# Designing a minibinder for a Thermoprotei CBS-domain protein

The target is a signal transduction protein with CBS domains, from Thermoprotei.

Target sequence: MYVVRKVGELIKREPVTVSPSTSIRDAVKLMNERNVGSVVITDPEGRVLGIFTERDLVRVIAGDISLDSDIGSVMTKNPVVVFEEDPVSKAVTIMAERRIRHLPVVTRRGTLRGVITARDITETFKKYLDELGDVGD

Starting minibinder: DDDDDDDDDEEEDLDELYDYLDRLAKLIAKRNGGNPKKLEKIDKRRDRAHKYLKKRPGDEDNDYAIYMFIMMLLHELLEIFMEAEEQ

Structure prediction before any mutation:
Amino acid sequence: MYVVRKVGELIKREPVTVSPSTSIRDAVKLMNERNVGSVVITDPEGRVLGIFTERDLVRVIAGDISLDSDIGSVMTKNPVVVFEEDPVSKAVTIMAERRIRHLPVVTRRGTLRGVITARDITETFKKYLDELGDVGD
Amino acid sequence: DDDDDDDDDEEEDLDELYDYLDRLAKLIAKRNGGNPKKLEKIDKRRDRAHKYLKKRPGDEDNDYAIYMFIMMLLHELLEIFMEAEEQ
């Protein structure tokens, strides 16, 4: 049984990204099309500028902000990130302490490598515990 | 396949996680495994998590934070268990 140790090993899919000038409407359409709960806003070099989640959309709607507005105006700017070589425990601790469920993962150069989610972590850990139940007897 | 990670994860059962913690700790003790310094670090983190629980009872964001912190402790215990199995 292999237990993941580094954050990069938790990444399951290519990140979904938009530019800061993308409209909220188009970003949300992309989230729906890709079936993801967040998008990362990047610059042309692939560096993380922000993140926008379904929770942020609730705030946009509740605040009567036009969906034609640029996503850059409502994104969480300069979000907390982790490096792909960081230990898994660091990512989970950040999620717990900051109460965030979507965490961008970057390379050492600071370019976006992926996004890990609380669901990805819980599914991975529950899988390990199920396997241990069979072995630990 | 489905990456719909929204607020539904907040409904995870903390009692289930505490049960997993207890079971994994018993497995480590049974196997005579684990680095004492790593186990002490986990004990200190568990004690700190206990303190946070009592500071913020009933807050949904606090419940999420506790759930994720316990998940982190489970992962660290599993790493210790796997290291002991390699010996």

All structures and outcomes below are predictions from a structural model, unverified by experiment.

## Mutant 1

Is the combination of p.Asp6Glu, p.Leu78Glu and p.Glu79Asp an upgrade on the starting binder? No, it is a predicted downgrade. The substitutions at loop position 6 and helix 3 position 79 keep their negative charge, while position 78 trades a hydrophobic side chain for an acid. Neither design docks with confidence, so contacts cannot explain the decline. The starting binder remains the template, the best design so far, on which each new mutant is built.

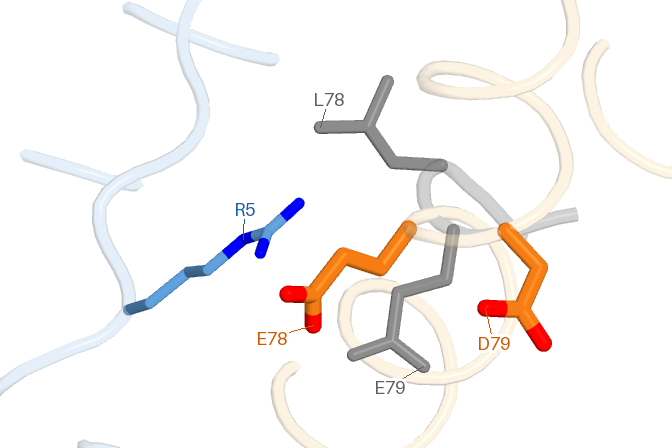
Binder p.Leu78Glu and p.Glu79Asp with target Arg5, the old binder laid onto the new pose; old side chains are gray, new ones orange and target residues blue. Only one of the repeated predictions is pictured each time, with dashes for its possible hydrogen bonds; some don't hold up in repeat predictions, and the text doesn't count them.

## Mutant 2

Suppose p.Phe81Tyr were present: would the design become a poorer binder? No, it is predicted to be about as good as before. Tyrosine adds a hydroxyl to this helix 3 ring, but the binding mode stays uncertain and the template is unchanged.

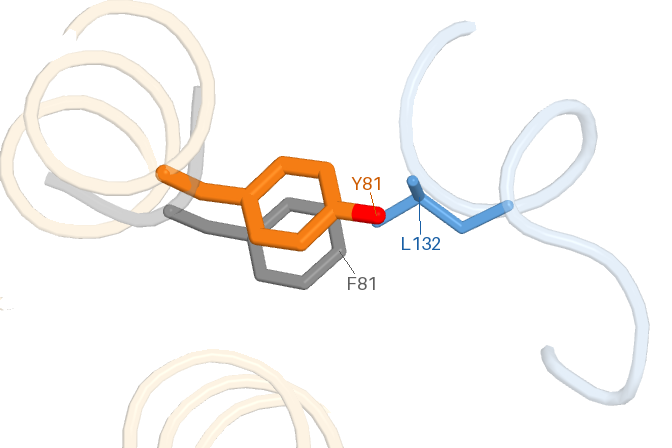
Binder p.Phe81Tyr with target Leu132.

## Mutant 3

Does p.Glu79Tyr help or hurt? Neither, according to the model. Replacing an acid on helix 3 with an aromatic ring still yields no reliable placement on the target, and the substitution is dropped.

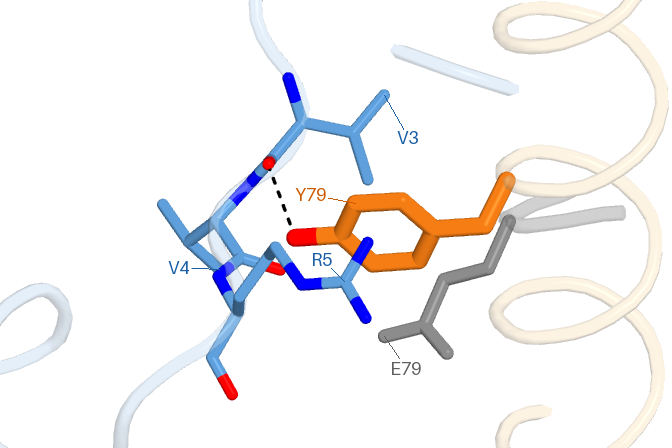
Binder p.Glu79Tyr with target Val3, Val4 and Arg5.

## Mutant 4

What is the verdict on p.Asp1Glu with p.Tyr64Met? The pair is predicted to be detrimental. One lengthens the first residue, and the other replaces a helix 3 ring with a flexible chain. Without a trustworthy complex, the cause is unclear. The template stays.

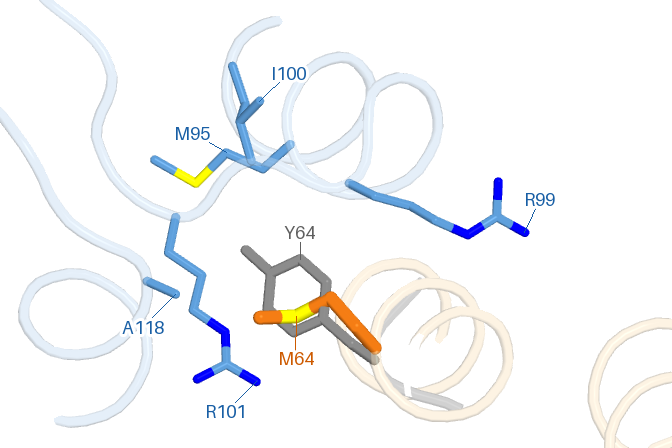
Binder p.Tyr64Met with target Met95, Arg99, Ile100, Arg101 and Ala118.

## Mutant 5

Does binding survive p.Asp1Ser, p.Asp2Val and p.Glu16Arg intact? Yes, the prediction is essentially unchanged. Removing two acids from the N-terminal loop and reversing a charge on helix 1 makes the binder less negative, yet its position remains unresolved. None of the three is kept.

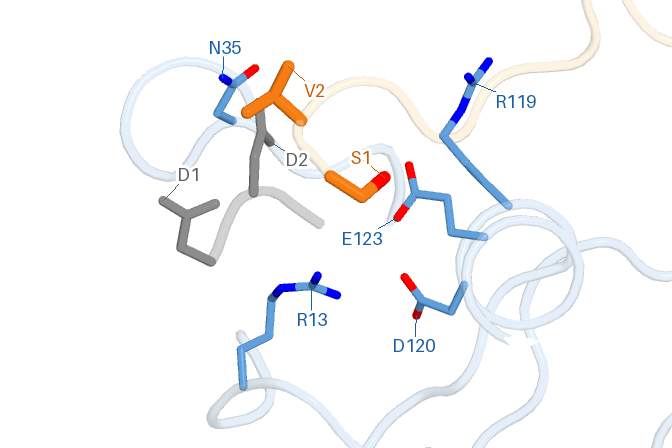
Binder p.Asp1Ser and p.Asp2Val with target Arg13, Asn35, Arg119, Asp120 and Glu123, the old binder laid onto the new pose.

## Mutant 6

Is p.Phe69Arg with p.Met82Val an upgrade? Yes, a predicted upgrade, and the pair becomes part of the template. The binder now docks with confidence. On helix 3, Arg69 rests against target Ala96, and Val82 meets target Val3.

Arginine can lay its hydrocarbon stem on a small nonpolar residue while keeping its charge in water, and valine offers a compact hydrophobic partner for another valine. Either substitution, or both, could account for the gain.

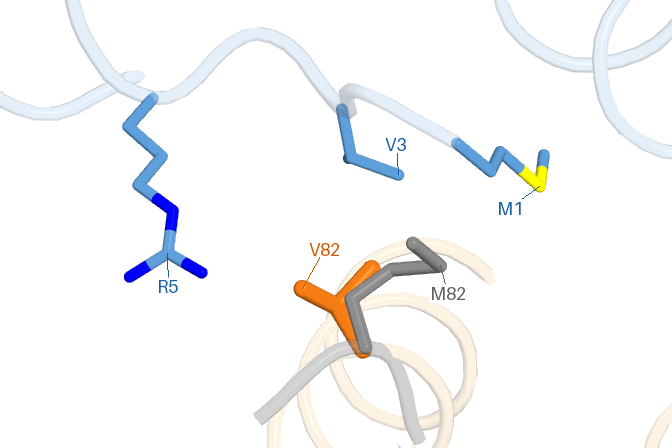
Binder p.Met82Val with target Met1, Val3 and Arg5.

## Mutant 7

With p.Glu60Asp and p.Tyr67Leu, would this be a poorer binder? Yes, the model expects a poorer one. In the template's helix 3, Glu60 forms a salt bridge with target Arg101 and Tyr67 hydrogen-bonds to target Thr122. The shorter aspartate and the hydroxyl-free leucine only graze those partners.

Binder Glu12 and Glu16 also lose salt bridges to target Arg101 and Lys126, respectively, and binder Tyr20 leaves that lysine. New packing of binder Leu24 on target Leu132 and binder Met68 on target Ile121 apparently cannot compensate. Both substitutions are discarded.

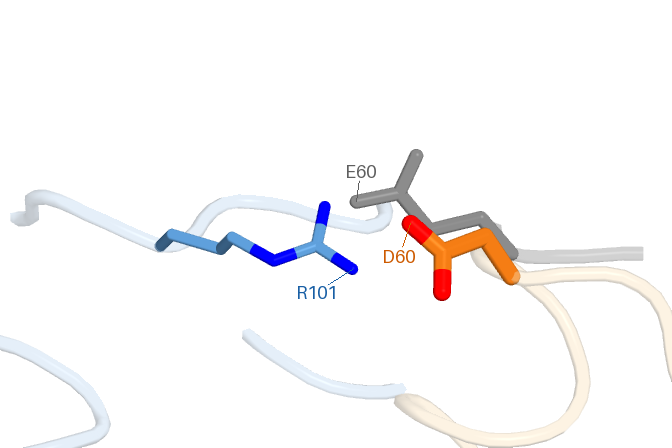
Binder p.Glu60Asp with target Arg101.

## Mutant 8

Do p.Tyr67Gln, p.His75Met and p.Phe81Leu help or hurt? They hurt the prediction badly, and the template stays. The binder no longer finds a dependable position.

All three remove rings from helix 3. Tyr67 supplies the hydrogen bond to target Thr122, and Phe81 lies against target Met1 and Leu132. His75 both hydrogen-bonds to the backbone of target Val4 and fits against target Val88 and Phe125, a double role methionine is poorly equipped for. How much each loss matters is unknown.

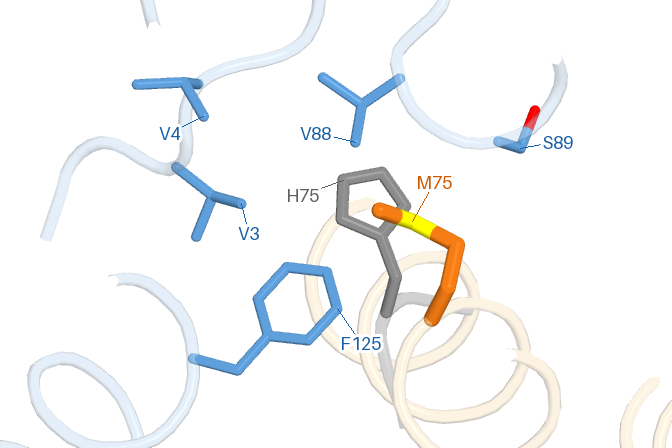
Binder p.His75Met with target Val3, Val4, Val88, Ser89 and Phe125.

## Mutant 9

How do p.Tyr20Trp and p.Tyr64Phe fare? They are predicted to be beneficial, and both join the template. On helix 1, Trp20 covers the same target residues as the tyrosine, Lys126 and Leu129, with a broader ring. On helix 3, Phe64 gives up a hydrogen bond to the backbone of target Ile100, but keeps its packing against target Arg99, Ile100, Arg101 and Ala118 and adds Met95.

Better nonpolar coverage at one or both sites may outweigh that lost bond. It would also have to offset other losses: binder Glu16's salt bridge to target Lys126, and the packing of binder Leu24 and Ala65 on target Leu129 and Arg99, respectively.

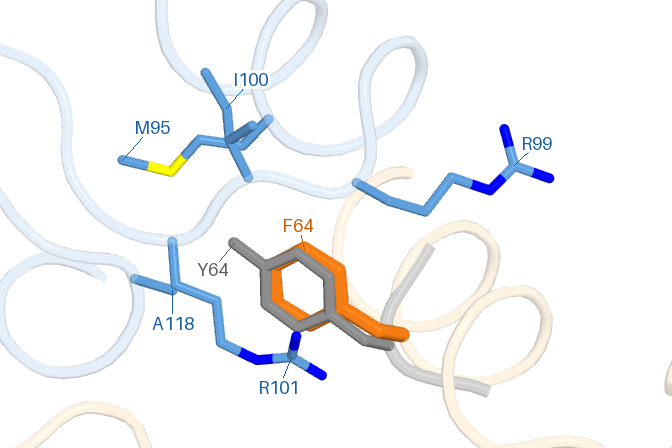
Binder p.Tyr64Phe with target Met95, Arg99, Ile100, Arg101 and Ala118.

## Mutant 10

Does binding come through p.Met68Gln intact? No, predicted binding weakens sharply, and the docking becomes unreliable. Met68, on helix 3, sits in a hydrophobic patch formed by target Val92, Met95, Ala96 and Ala118. Glutamine is similar in length, but its amide needs hydrogen-bond partners that these side chains cannot offer. Since this is the only substitution, it is good evidence that the site needs a nonpolar residue. The template keeps methionine.

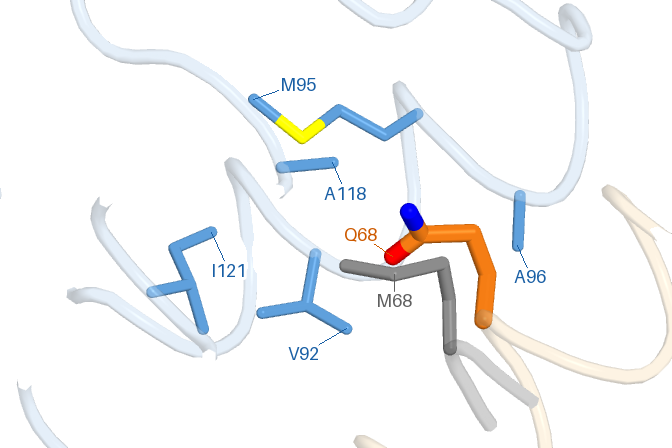
Binder p.Met68Gln with target Val92, Met95, Ala96, Ala118 and Ile121.

## Mutant 11

Is p.Asp2Gln with p.Glu60Leu an upgrade? No, the model makes it more of a sidegrade, and neither is kept. Binder position 2 has no lasting contact with either side chain. In this template, Glu60 only brushes target Arg55 and Arg101, and leucine brushes just Arg101, so there seems to be little to lose.

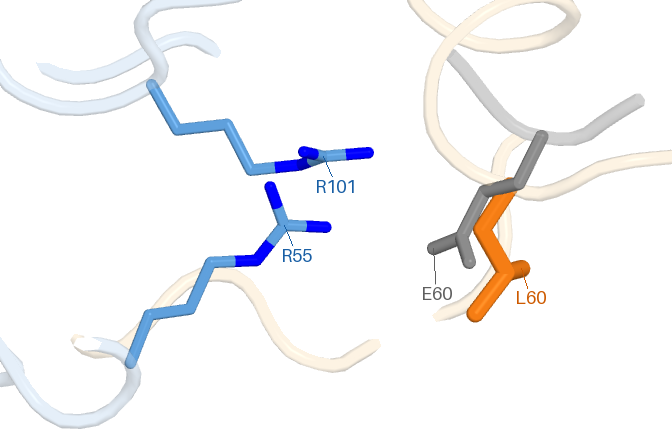
Binder p.Glu60Leu with target Arg55 and Arg101.

## Mutant 12

Suppose the binder carried p.Arg69Tyr and p.Leu74Ala: would it be poorer? Yes, it is predicted to be, so the template stands. Tyr69 preserves the contact with target Ala96, but Ala74 is too short to reach target Leu129 as the leucine does. Binder Leu24 gains a contact with target Leu132. The gap at 74 is a plausible cause, although an aromatic ring at 69 may contribute.

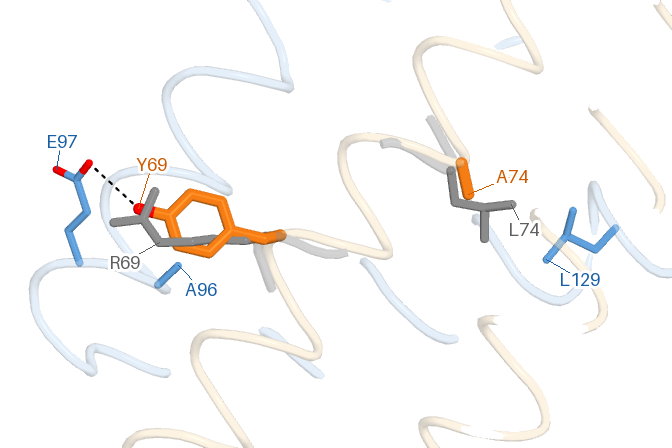
Binder p.Arg69Tyr and p.Leu74Ala with target Ala96, Glu97 and Leu129.

## Mutant 13

Do p.Arg23Met and p.Asn62Trp help or hurt? They hurt in the model and are dropped. Position 23, on helix 1, stays out of regular contact with the target. On helix 3, Asn62 hydrogen-bonds to target Arg99, whereas tryptophan merely leans on it. That may be a poor trade, even with binder Met72 now meeting target Val92, but an indirect effect from position 23 is also possible.

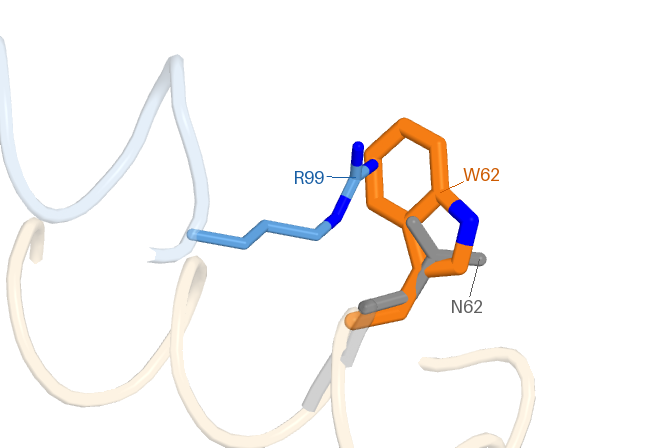
Binder p.Asn62Trp with target Arg99.

## Mutant 14

What is the verdict on p.Arg23Val with p.Arg69Asn? Strongly detrimental, by prediction, and neither is retained. Position 23 again makes no stable contact, while the short Asn69 hardly reaches target Ala96. The binder shifts, and its Asn62 loses the hydrogen bond to target Arg99. Binder Asp61 gains a backbone hydrogen bond with that arginine, and binder Tyr67 settles against target Thr122.

Valine and asparagine both favor helices less than arginine does, and the pair removes two positive charges from an acidic binder. Either effect could contribute.

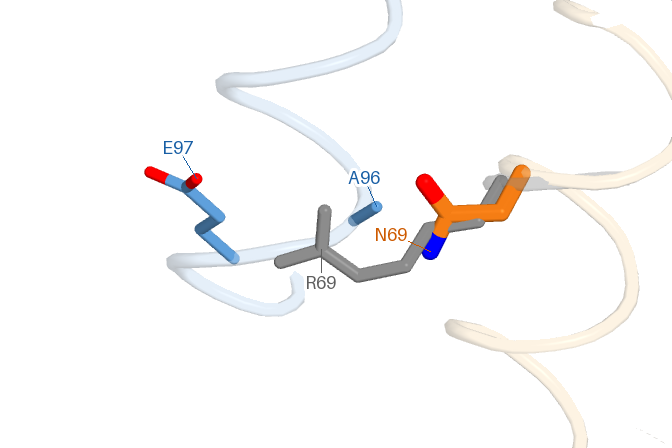
Binder p.Arg69Asn with target Ala96 and Glu97.

## Mutant 15

Does binding survive p.Asp5Ser, p.Leu27Lys and p.Met72Lys? Yes, and it is predicted to improve, so all three enter the template. On helix 1, Leu27 has no consistent partner, but Lys27 hydrogen-bonds to the backbone of target Leu132. On helix 3, Met72's packing against target Ser89 gives way to a hydrogen bond from Lys72 to target Thr93. Loop residue Ser5 makes a faint new contact with target Asn35, while binder Arg69 slips off target Ala96.

Long side chains with polar tips seem to suit these edges of the interface, though the credit belongs to the set.

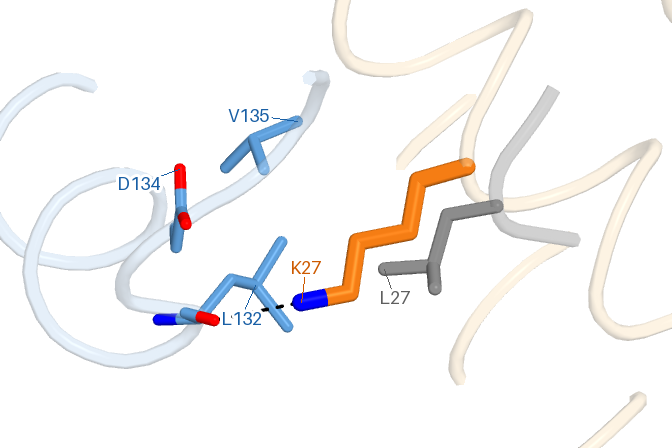
Binder p.Leu27Lys with target Leu132, Asp134 and Val135.

## Mutant 16

Is p.Asp6Thr with p.Leu24Met an upgrade? No, it is a large predicted downgrade, and the template is unchanged. Loop residue Asp6 lightly touches target Glu54 and Arg119, whereas threonine sits against Glu54 alone. On helix 1, Met24 keeps leucine's contact with target Leu129 and adds Leu132. These contacts look harmless and do not explain the drop.

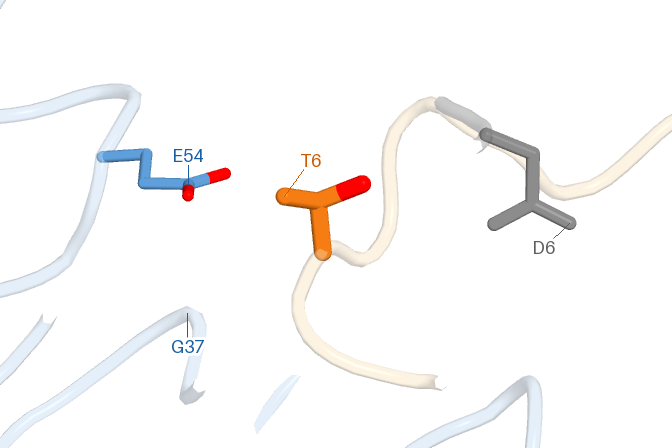
Binder p.Asp6Thr with target Gly37 and Glu54, the old binder laid onto the new pose.

## Mutant 17

Would p.Glu60Met make this a poorer binder? No, a better one in the model, and it is kept. In this template Glu60 forms a salt bridge with target Arg101, while methionine only skims target Arg55 and Arg101. Binder Arg69 regains its contact with target Ala96.

The local contacts do not explain the gain, which may come from a small adjustment along helix 3. The salt bridge appears dispensable here, but nonpolar character alone may not be enough, since leucine brings no gain in mutant 11, on an earlier template and with a second substitution.

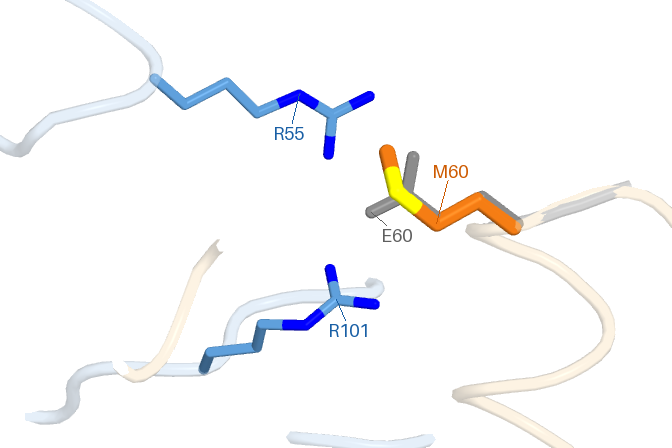
Binder p.Glu60Met with target Arg55 and Arg101.

## What the target wants

Mutant 17 is the best design overall, with a confidently modelled interface and a far better prediction than the start. It carries p.Asp5Ser, p.Tyr20Trp, p.Leu27Lys, p.Glu60Met, p.Tyr64Phe, p.Phe69Arg, p.Met72Lys and p.Met82Val.

Final minibinder: DDDDSDDDDEEEDLDELYDWLDRLAKKIAKRNGGNPKKLEKIDKRRDRAHKYLKKRPGDMDNDFAIYMRIMKLLHELLEIFVEAEEQ

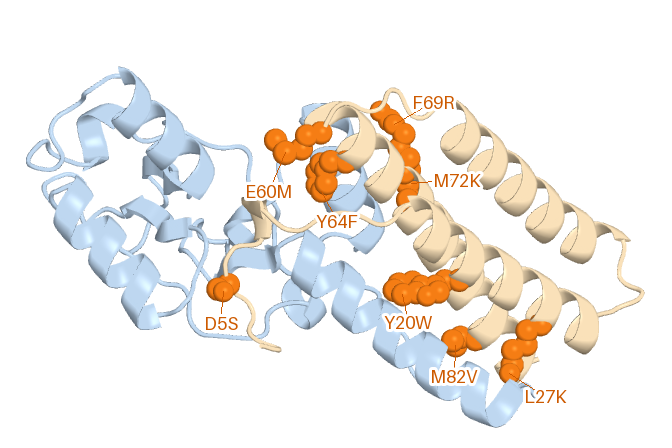
The final complex, with the target pale blue, the binder pale orange and side chains that differ from the start as orange spheres.

The predictions favor a hydrophobic stripe along binder helix 3. Phe64 and Met68 cover the target patch around Met95 and Ala118, and Met71, Leu74 and Leu78 surround target Phe125. Phe81 and Val82 reach the target's N-terminus. From helix 1, Trp20 and Leu24 add packing on target Leu129.

Polar groups are favored where they have a partner: binder Tyr67 with target Thr122, His75 with the target's Val4 backbone, Asn62 with target Arg99, Lys72 with target Thr93, and Lys27 with the target's Leu132 backbone. Among the binder's acids, Asp61 pairs with target Arg55 and Arg101, Glu12 with Arg101, and Asp3 with Arg119. Yet methionine is preferred to glutamate at binder position 60, and the long arginine appears to suit 69.

The clearest thing to avoid is a polar amide at binder position 68. The predictions also caution against removing the rings at 67, 75 and 81, shortening 69 or 74, putting a bulky ring at 62, or combining Thr6 with Met24, although this evidence comes from mutants with several substitutions.